# Reworking a nanobody against a helix-turn-helix protein, step by step

The target here is a helix-turn-helix protein, a fold best known for binding DNA. The chain shown may be only one domain of it.

Target sequence: MFKVLLNRDNLEKAMLRHNLSRKLLAKKIGITPSYLCRILNGKQAPTAAVRQTLLDYFKSYSFDDLFTIEENGDG

The binder is a nanobody, which touches its target mostly through three loops, CDR1 to CDR3.

Starting nanobody: EVQLVESGGGLVQPGGSLRLSCAASGRTDSIALLGWFRQAPGKGRELVASINAIVGSTYYPDSVEGRFTISRDNAKRMVYLQMNSLRAEDTAVYYCAAAKYIDDADDPDYWGQGTQVTVSS

Co-folded model of the target and the binder:
Amino acid sequence: MFKVLLNRDNLEKAMLRHNLSRKLLAKKIGITPSYLCRILNGKQAPTAAVRQTLLDYFKSYSFDDLFTIEENGDG
Amino acid sequence: EVQLVESGGGLVQPGGSLRLSCAASGRTDSIALLGWFRQAPGKGRELVASINAIVGSTYYPDSVEGRFTISRDNAKRMVYLQMNSLRAEDTAVYYCAAAKYIDDADDPDYWGQGTQVTVSS
């Protein structure tokens, strides 16, 4: 089974280019800061709706720029 | 504080089209999620379309991708669901829904009363 995780390094670089803090990005895309923190740290996979929102917000970034597709590991 | 009223449901033949409307009123300035859910008899509610009211991003599950389109008219405070190529499995009560954040698109804060869509030959 596969899951889609946020590419933390690439998103943080995008945030720096746009002068965005985590709190400000969360506000600009309509999520809570705590949700953004969890998906940045890999503790939660972003939903498909959130993934689409990030792609639309960072229009110069592709799916492969912002996300990684990972196979669910063993426990 | 947010009221949602759906309309536009009805009986349609397979392959047909319907457009659902949702009038939003009240304190809508803090809403980040607008969406449509459906519930078939004996089943749970499922998301069929959502729009991020801040960014404009839309999302559709695979079951309706390419057939359903969500849109909005901010001046009229309306949300629409255009449903094309309807199938019998699309028969359900359709609900307009809204939330302050898109974190939990599966559990919105506000719901309309629902409008019945029946796809039958």
């Amino acid at each position: 089974m596969f899951k889609v995780l946020l590419n933390r390094d690439n998103l943080e670089k995008a945030m720096l280019r746009h002068n965005l803090s985590r709190k400000l990005l969360a506000k600009k895309i309509g999520i809570t800061p705590s949700y953004l923190c969890r998906i940045l740290n890999g503790k939660q996979a972003p939903t498909a709706a959130v993934r689409q929102t990030l792609l639309d917000y960072f229009k110069s970034y592709s799916f492969d720029d912002l996300f990684t597709i990972e196979e669910n590991g063993d426990g | 504080e947010v009221q949602l009223v759906e309309s536009g449901g009805g009986l349609v033949q397979p392959g047909g089209s319907l457009r659902l409307s949702c009038a939003a009123s009240g304190r809508t300035d803090s809403i980040a999620l607008l969406g449509w859910f459906r519930q078939a008899p004996g089943k749970g509610r499922e998301l069929v379309a959502s729009i991020n009211a801040i960014v404009g991003s839309t999302y559709y599950p695979d079951s309706v991708e390419g057939r359903f389109t969500i849109s909005r008219d901010n001046a009229k405070r309306m949300v629409y669901l255009q449903m094309n190529s309807l199938r019998a499995e699309d028969t359900a009560v359709y609900y307009c829904a809204a939330a302050k954040y898109i974190d939990d698109a599966d559990d919105p804060d506000y719901w309309g009363q629902g409008t019945q869509v029946t796809v039958s030959s």

Residues are counted straight along each chain, not by an antibody numbering scheme.

The starting design sat across the target's G30–T32 loop and the helix residues on either side of it. From CDR1, binder A32 packed on target G30. In CDR2, the N52 side chain hydrogen-bonded to the backbone of I29 and to T53, V55 packed on I29, T53 and D56, S57 packed on Q52 and T53 and hydrogen-bonded to D56, and Y59 lay on A48 and A49. In CDR3, Y101 covered I31 and T32, I102 paired backbone to backbone with G30 while packing on I31, V50 and T53, and D103 hydrogen-bonded to T32 and packed around it.

Structures and binding verdicts alike are computed: each verdict is a forecast drawn from a modelled interface, and nothing was measured. Each step changed the best design so far, called the reference.

## Step 1: Y101W + I102T

Both swaps fell in CDR3. Y101 packed on target I31 and T32. Its neighbor I102 held the backbone pairing with G30 and packed on I31, V50 and T53.

In simulations of the complex with the target, the Y101W + I102T variant was predicted to bind far less favorably than the reference, which stayed as it was. The model could not settle on a pose, so there were no new contacts to read. One likely factor is that threonine is more polar than isoleucine, a poor trade in a spot lined by I31 and V50.

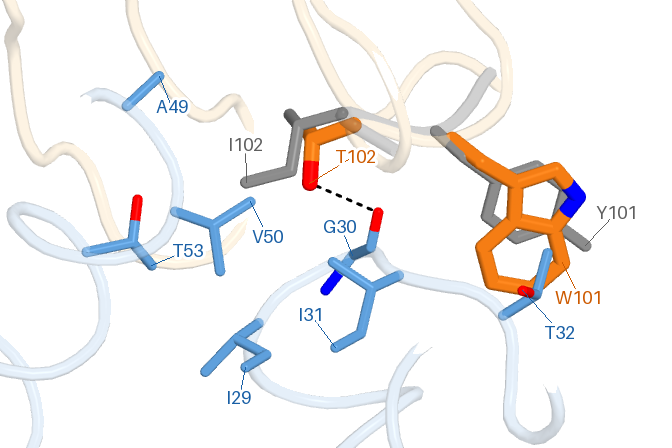
Close-up of Y101W and I102T near target residues I29, G30, I31, T32, A49, V50 and T53, with the old side chains gray, the new ones orange and the target's residues blue. Here and below, any dashes link polar atoms that lie close in one sampled model; the discussion ignores those that don't recur across predictions.

## Step 2: Y101F + D103E

Y101 packed on I31 and T32. D103 packed on I31, T32 and Y35, and its side chain hydrogen-bonded to T32, both backbone and side chain.

The Y101F + D103E mutant was classed as affinity-enhancing by prediction, and it became the new reference. F101 kept the packing on I31 and T32, and E103 kept both hydrogen bonds and the packing on I31 and Y35. Nearby, I102 now packed on G30 and A49 but no longer on I31, while V55 lost D56 and Y59 lost A49. Perhaps phenylalanine suited the spot because the tyrosine hydroxyl had no hydrogen bond to the target to give up.

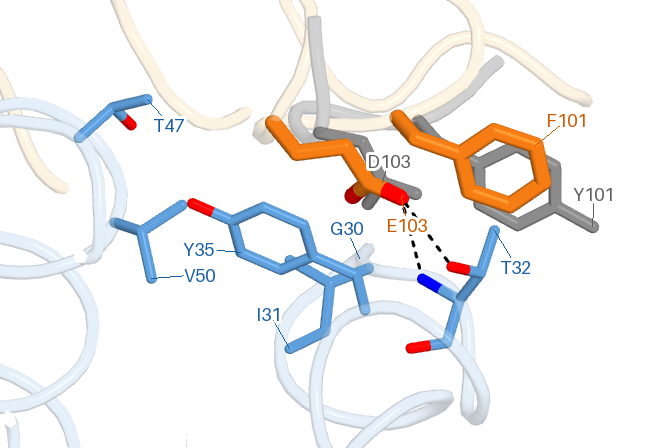
Close-up of Y101F and D103E with target residues G30, I31, T32, Y35, T47 and V50.

## Step 3: S57Y + T58N

In the reference, S57 of CDR2 packed on Q52, T53 and D56 and hydrogen-bonded to D56. T58 beside it only grazed Q52 and D56.

Once S57Y + T58N was made, the modelled interaction with the target was badly undermined, and the reference was kept. No trustworthy placement came out of the model. Tyrosine is much larger than serine, and it may not have fitted where the small side chain sat close to the helix.

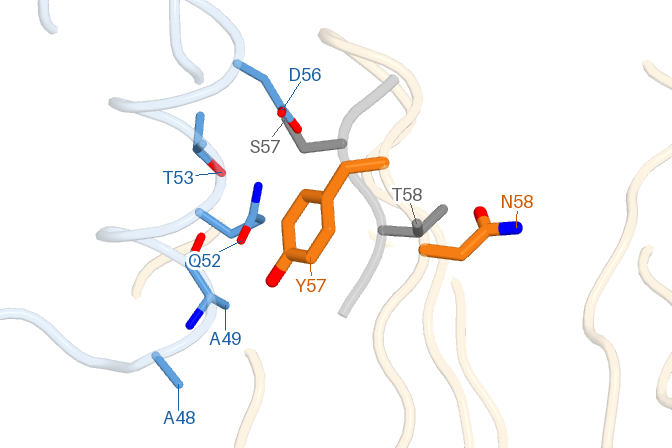
Close-up of S57Y and T58N with target residues A48, A49, Q52, T53 and D56.

## Step 4: Y59V + K100H + I102V

Y59 packed on A48, and K100 made only glancing contact with G30. I102 paired with the G30 backbone and packed on G30, A49 and V50.

Predicted affinity for the target after Y59V + K100H + I102V: greatly reduced. The reference did not change. The modelled pose was too uncertain to show what replaced the old contacts, and three simultaneous swaps leave the blame open.

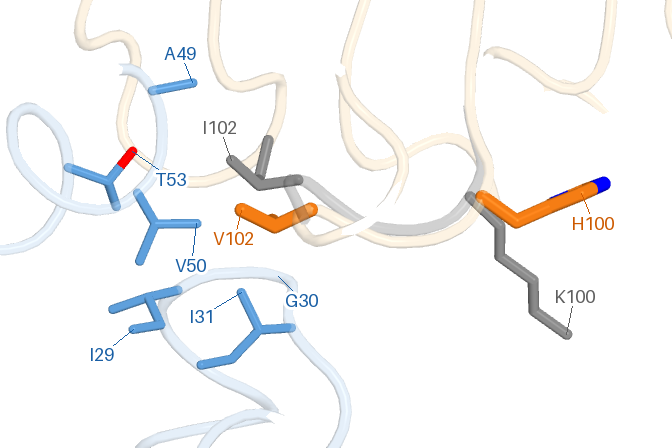
Close-up of K100H and I102V, the variant laid onto the earlier design's pose, with target residues I29, G30, I31, A49, V50 and T53.

## Step 5: N52H + F101Y

The N52 side chain hydrogen-bonded to the backbone of I29 and to T53. F101 packed on I31 and T32, and this swap put the original tyrosine back.

By prediction, N52H + F101Y may render the binder much less potent at binding the target than the reference, which was retained. The new contacts could not be resolved. Histidine is bulkier than asparagine, so it may have been unable to keep both of N52's hydrogen bonds.

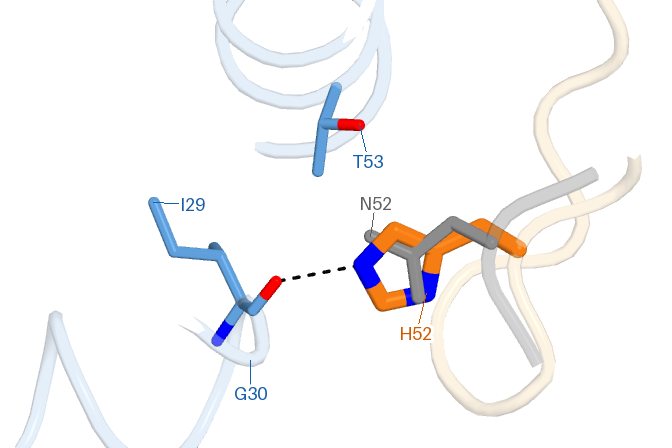
Close-up of N52H with target residues I29, G30 and T53.

## Step 6: V55E + F101W

V55 packed on I29 and T53 from CDR2, and F101 packed on I31 and T32 from CDR3.

In simulations of the complex with the target, the V55E + F101W variant was predicted to bind far less favorably than the reference, so neither swap was carried forward. Again the model gave no dependable pose. A charged glutamate is a poor stand-in for a greasy valine against I29, which may be part of the cause, though the larger tryptophan arrived with it.

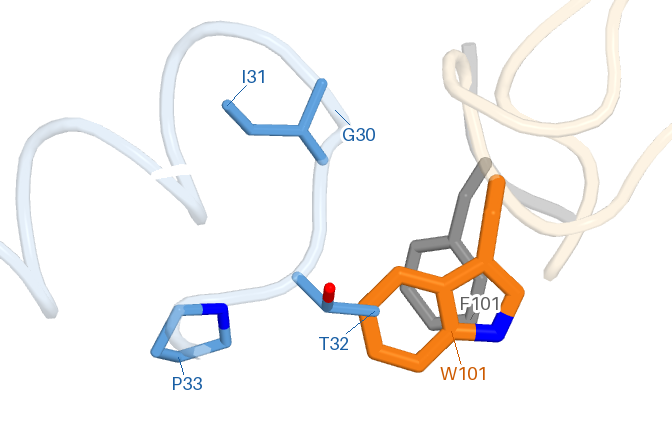
Close-up of F101W, the variant laid onto the earlier design's pose, with target residues G30, I31, T32 and P33.

## Step 7: S50L + F101S + E103I

S50 merely brushed A49. F101 packed on I31 and T32, while E103 packed on I31 and Y35 and hydrogen-bonded to the backbone and side chain of T32.

The S50L + F101S + E103I mutant was classed as strongly affinity-reducing by prediction, and the reference stood. Where the new side chains would sit remained unclear. Isoleucine cannot make the side-chain hydrogen bonds that glutamate made to T32, a plausible contributor alongside the loss of the aromatic ring at 101.

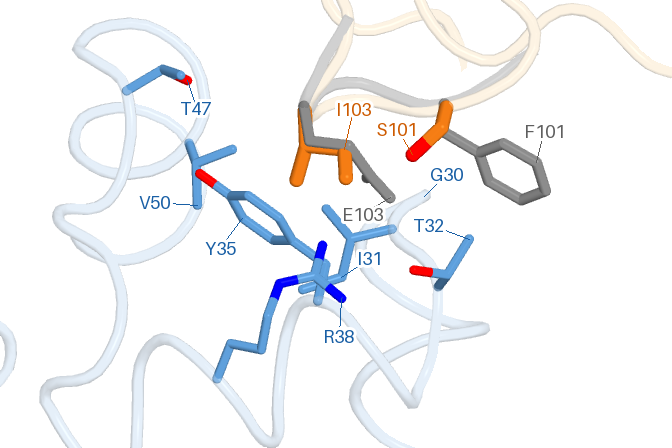
Close-up of F101S and E103I, the variant laid onto the earlier design's pose, with target residues G30, I31, T32, Y35, R38, T47 and V50.

## Step 8: A32P + F101Y

A32, the CDR1 contact, packed on G30. F101, on I31 and T32, was again turned back to tyrosine.

Once A32P + F101Y was made, the modelled interaction with the target was undermined, though less severely than in step 5, and the reference held. This time the pose was readable. Y101 packed on I31 and T32 just as F101 had, whereas P32 only skimmed G30. That weakened CDR1 contact is the visible difference and may explain part of the drop.

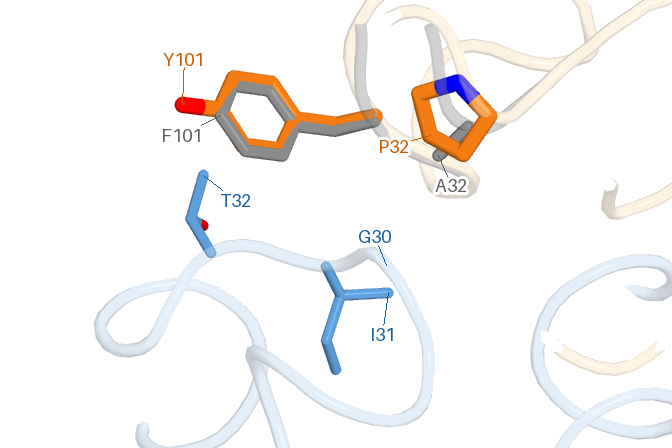
Close-up of A32P and F101Y with target residues G30, I31 and T32.

## Step 9: A53V + Y59V + I102V

A53 had no steady contact with the target. Y59 packed on A48, and I102 paired with the G30 backbone while packing on G30, A49 and V50.

Predicted affinity for the target after A53V + Y59V + I102V: improved. All three swaps passed into the new reference. V59 packed on A48, A49 and Q52, V102 kept every contact of I102, and V53 still touched nothing steadily. V55 regained D56, while S57 lost its packing on T53. The smaller valine at 59 probably sat closer to the helix. Step 4 had shared Y59V and I102V, so its failure points toward K100H, unless A53V made the difference here.

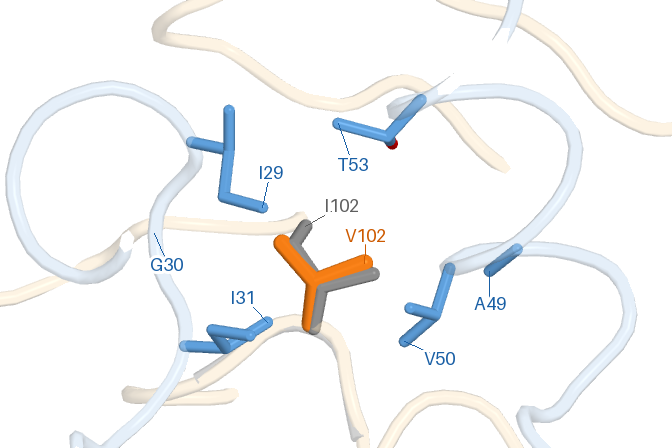
Close-up of I102V with target residues I29, G30, I31, A49, V50 and T53.

## Step 10: F101L + E103G

F101 packed on I31 and T32. E103 packed on I31 and Y35 and held the two hydrogen bonds to T32.

By prediction, F101L + E103G may render the binder much less potent at binding the target than the reference, which was left unchanged. L101 still packed on I31 and T32, but G103 had only faint contact with I31, Y35, T47 and V50. A32 also lost its packing on G30, and V55 lost D56, though S57 regained T53. Glycine has no side chain with which to replace glutamate's hydrogen bonds, the likeliest reason for the fall.

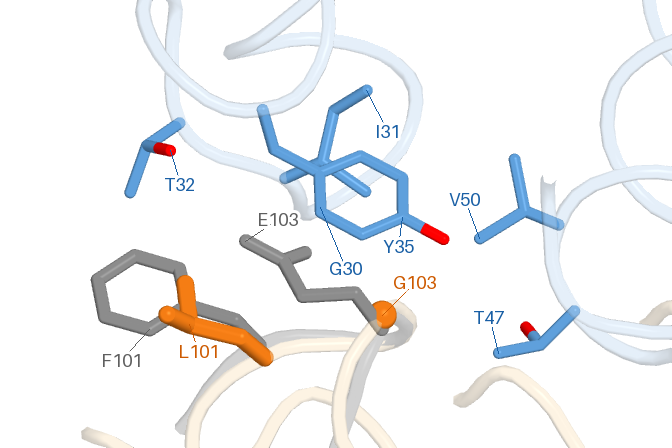
Close-up of F101L and E103G with target residues G30, I31, T32, Y35, T47 and V50.

## Step 11: A32Y + V102F + E103M

A32 packed on G30. V102 paired with the G30 backbone and packed on G30, A49 and V50, and E103 packed on I31 and Y35 with its hydrogen bonds to T32.

In simulations of the complex with the target, the A32Y + V102F + E103M variant was predicted to bind far less favorably than the reference, which carried on unaltered. The model lost confidence in the placement. Two small residues had become large aromatics, and that extra bulk may have pushed the loops away.

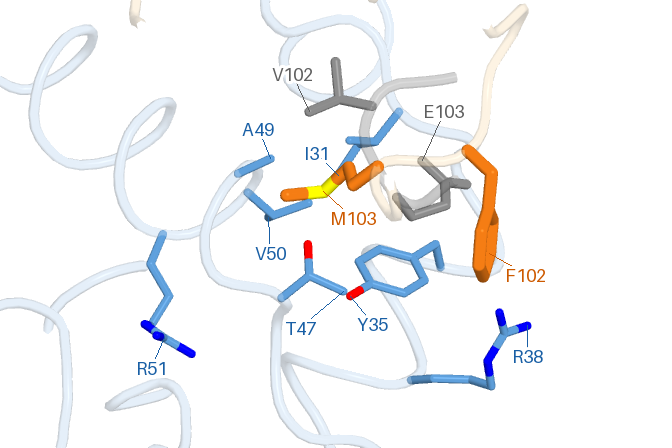
Close-up of V102F and E103M, the variant laid onto the earlier design's pose, with target residues I31, Y35, R38, T47, A49, V50 and R51.

## Step 12: I54F + S57I

I54, in CDR2, lightly touched K27, K28, I29 and G30. S57 packed on Q52 and D56 and hydrogen-bonded to D56.

The I54F + S57I mutant was classed as strongly affinity-reducing by prediction, and the reference remained. No reliable contacts could be assigned. Isoleucine has no hydroxyl, so it could not have kept the hydrogen bond to D56, which may account for some of the loss.

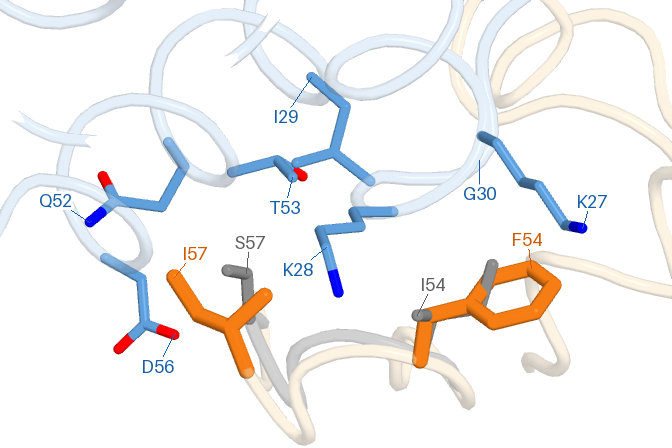
Close-up of I54F and S57I with target residues K27, K28, I29, G30, Q52, T53 and D56.

## Step 13: T58S + F101L + E103D

T58 just reached Q52. F101 packed on I31 and T32, and E103 packed on I31 and Y35 and hydrogen-bonded to T32.

Once T58S + F101L + E103D was made, the modelled interaction with the target was badly undermined, and the swaps were dropped. The pose was again unreadable. Leucine lacks an aromatic ring, and F101L had also been present in the step 10 failure, so it is a reasonable suspect but not a proven one.

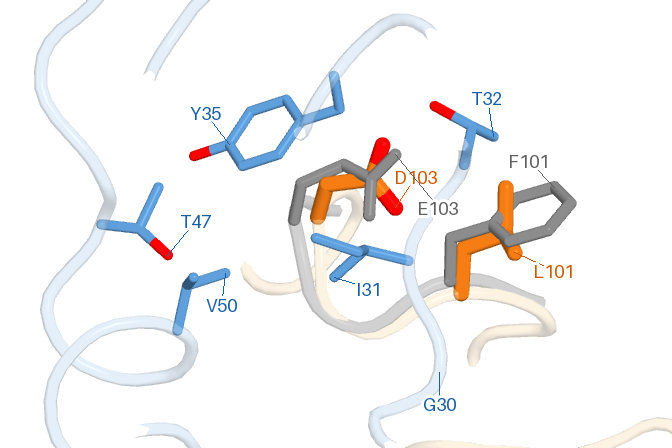
Close-up of F101L and E103D with target residues G30, I31, T32, Y35, T47 and V50.

## Step 14: S57H + V102Y

S57 packed on Q52 and D56 and hydrogen-bonded to D56. V102 paired with the G30 backbone and packed on G30, A49 and V50.

Predicted affinity for the target after S57H + V102Y: greatly reduced. The reference was unaffected. The model offered no firm placement for either side chain. Both replacements were much larger than the originals, and crowding is the simplest guess.

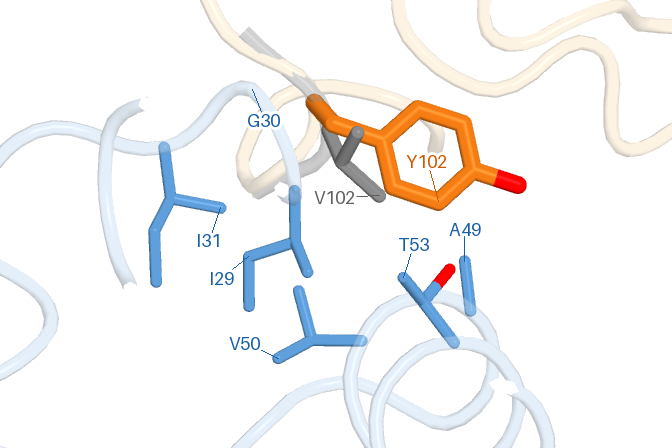
Close-up of V102Y with target residues I29, G30, I31, A49, V50 and T53.

## Step 15: I54L + V55W

I54 made light contact with K27, K28, I29 and G30. V55 packed on I29, T53 and D56.

By prediction, I54L + V55W may render the binder much less potent at binding the target than the reference, which was kept. L54 now packed on I29. The W55 side chain hydrogen-bonded to the backbone of K28 and packed on Y57, but V55's three packing contacts were gone. S57 also lost its packing on D56, and V59 lost Q52. Tryptophan was probably too large for valine's place.

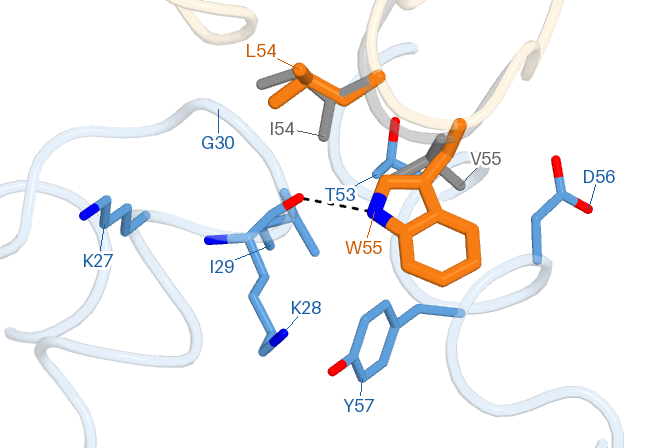
Close-up of I54L and V55W with target residues K27, K28, I29, G30, T53, D56 and Y57.

## Step 16: A105S + D107R

Both positions lay late in CDR3. A105 lightly touched A49, and D107 had no steady contact with the target.

In simulations of the complex with the target, the A105S + D107R variant was predicted to bind more favorably than the reference, and both swaps were carried forward. S105 brushed T47 as well as A49, and R107 still made no steady contact. S57 regained packing on T53 and lost it on D56. These small shifts don't really explain the predicted gain.

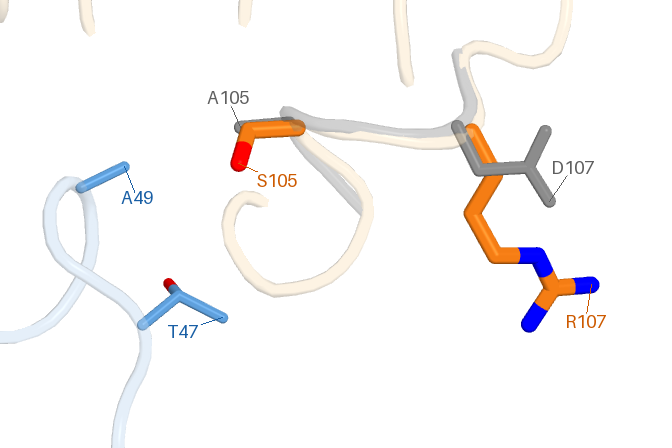
Close-up of A105S and D107R with target residues T47 and A49.

## Step 17: T58K + E103D

T58 lightly touched Q52. E103 packed on I31 and Y35 and hydrogen-bonded to the backbone and side chain of T32.

The T58K + E103D mutant was classed as affinity-reducing by prediction, and the reference was not replaced. K58 still only touched Q52 lightly. D103 kept both hydrogen bonds and the packing on I31 and Y35, and added packing on T32. The contacts therefore don't account for the drop.

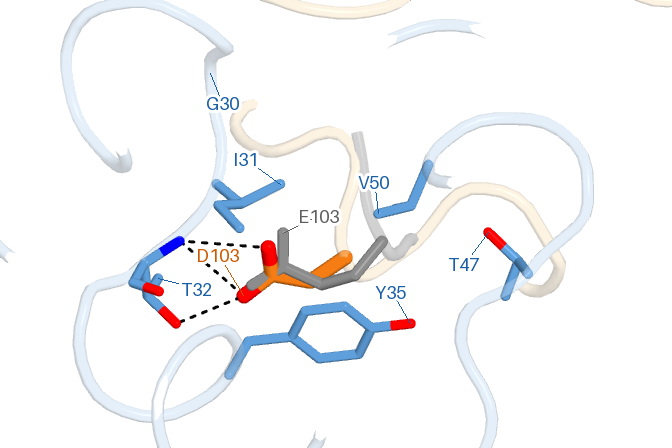
Close-up of E103D with target residues G30, I31, T32, Y35, T47 and V50.

## The design left standing

The best design overall was the one from step 16. It carried A53V, Y59V, Y101F, I102V, D103E, A105S and D107R, and was predicted to bind far better than the starting nanobody.

Final sequence: EVQLVESGGGLVQPGGSLRLSCAASGRTDSIALLGWFRQAPGKGRELVASINVIVGSTVYPDSVEGRFTISRDNAKRMVYLQMNSLRAEDTAVYYCAAAKFVEDSDRPDYWGQGTQVTVSS

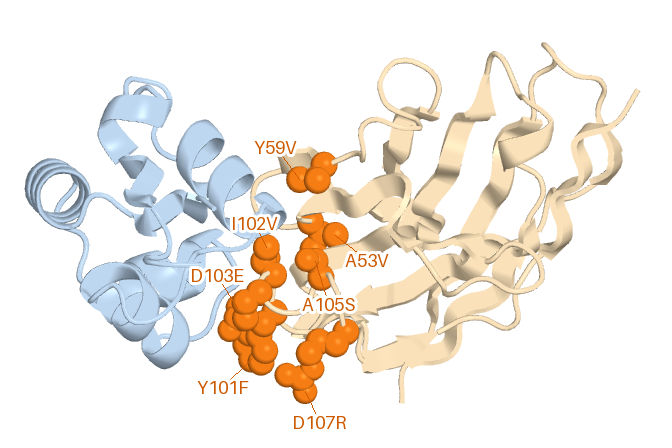
The whole final complex, with the target pale blue, the binder pale orange, and the side chains that differ from the start shown as orange spheres.

## What this target wants from a binder

The predictions favor a CDR3 that covers the target's G30–T32 loop with three different kinds of side chain. Position 101 favors an aromatic, with phenylalanine the best seen: tyrosine worked at the start, but returning to it lost both times, and tryptophan, leucine and serine also lost, always alongside other swaps. Position 102 favors a compact aliphatic such as valine or isoleucine against G30, A49 and V50. Threonine, phenylalanine and tyrosine there all sat in losing combinations. Position 103 favors an acid that can hydrogen-bond to T32. Glutamate looks preferable to aspartate, though the two were never compared alone, and isoleucine, glycine and methionine all came with large predicted losses.

In CDR2, the predictions favor keeping asparagine at 52 for I29 and T53, valine at 55 for I29, T53 and D56, and serine at 57 for its hydrogen bond to D56. Every replacement tried at these three positions lost, though never on its own. Valine at 59 looks good beside A48, A49 and Q52. In CDR1, small alanine at 32 suits G30 better than the proline or tyrosine tried.

The things to avoid are bulk at 32, 55, 57 and 102, charge at 55, and loss of the acid at 103. Histidine at 100 is also suspect. The predicted gains that came with A53V, A105S and D107R are worth keeping, but the contacts give no clear reason for them, so they make weak general rules.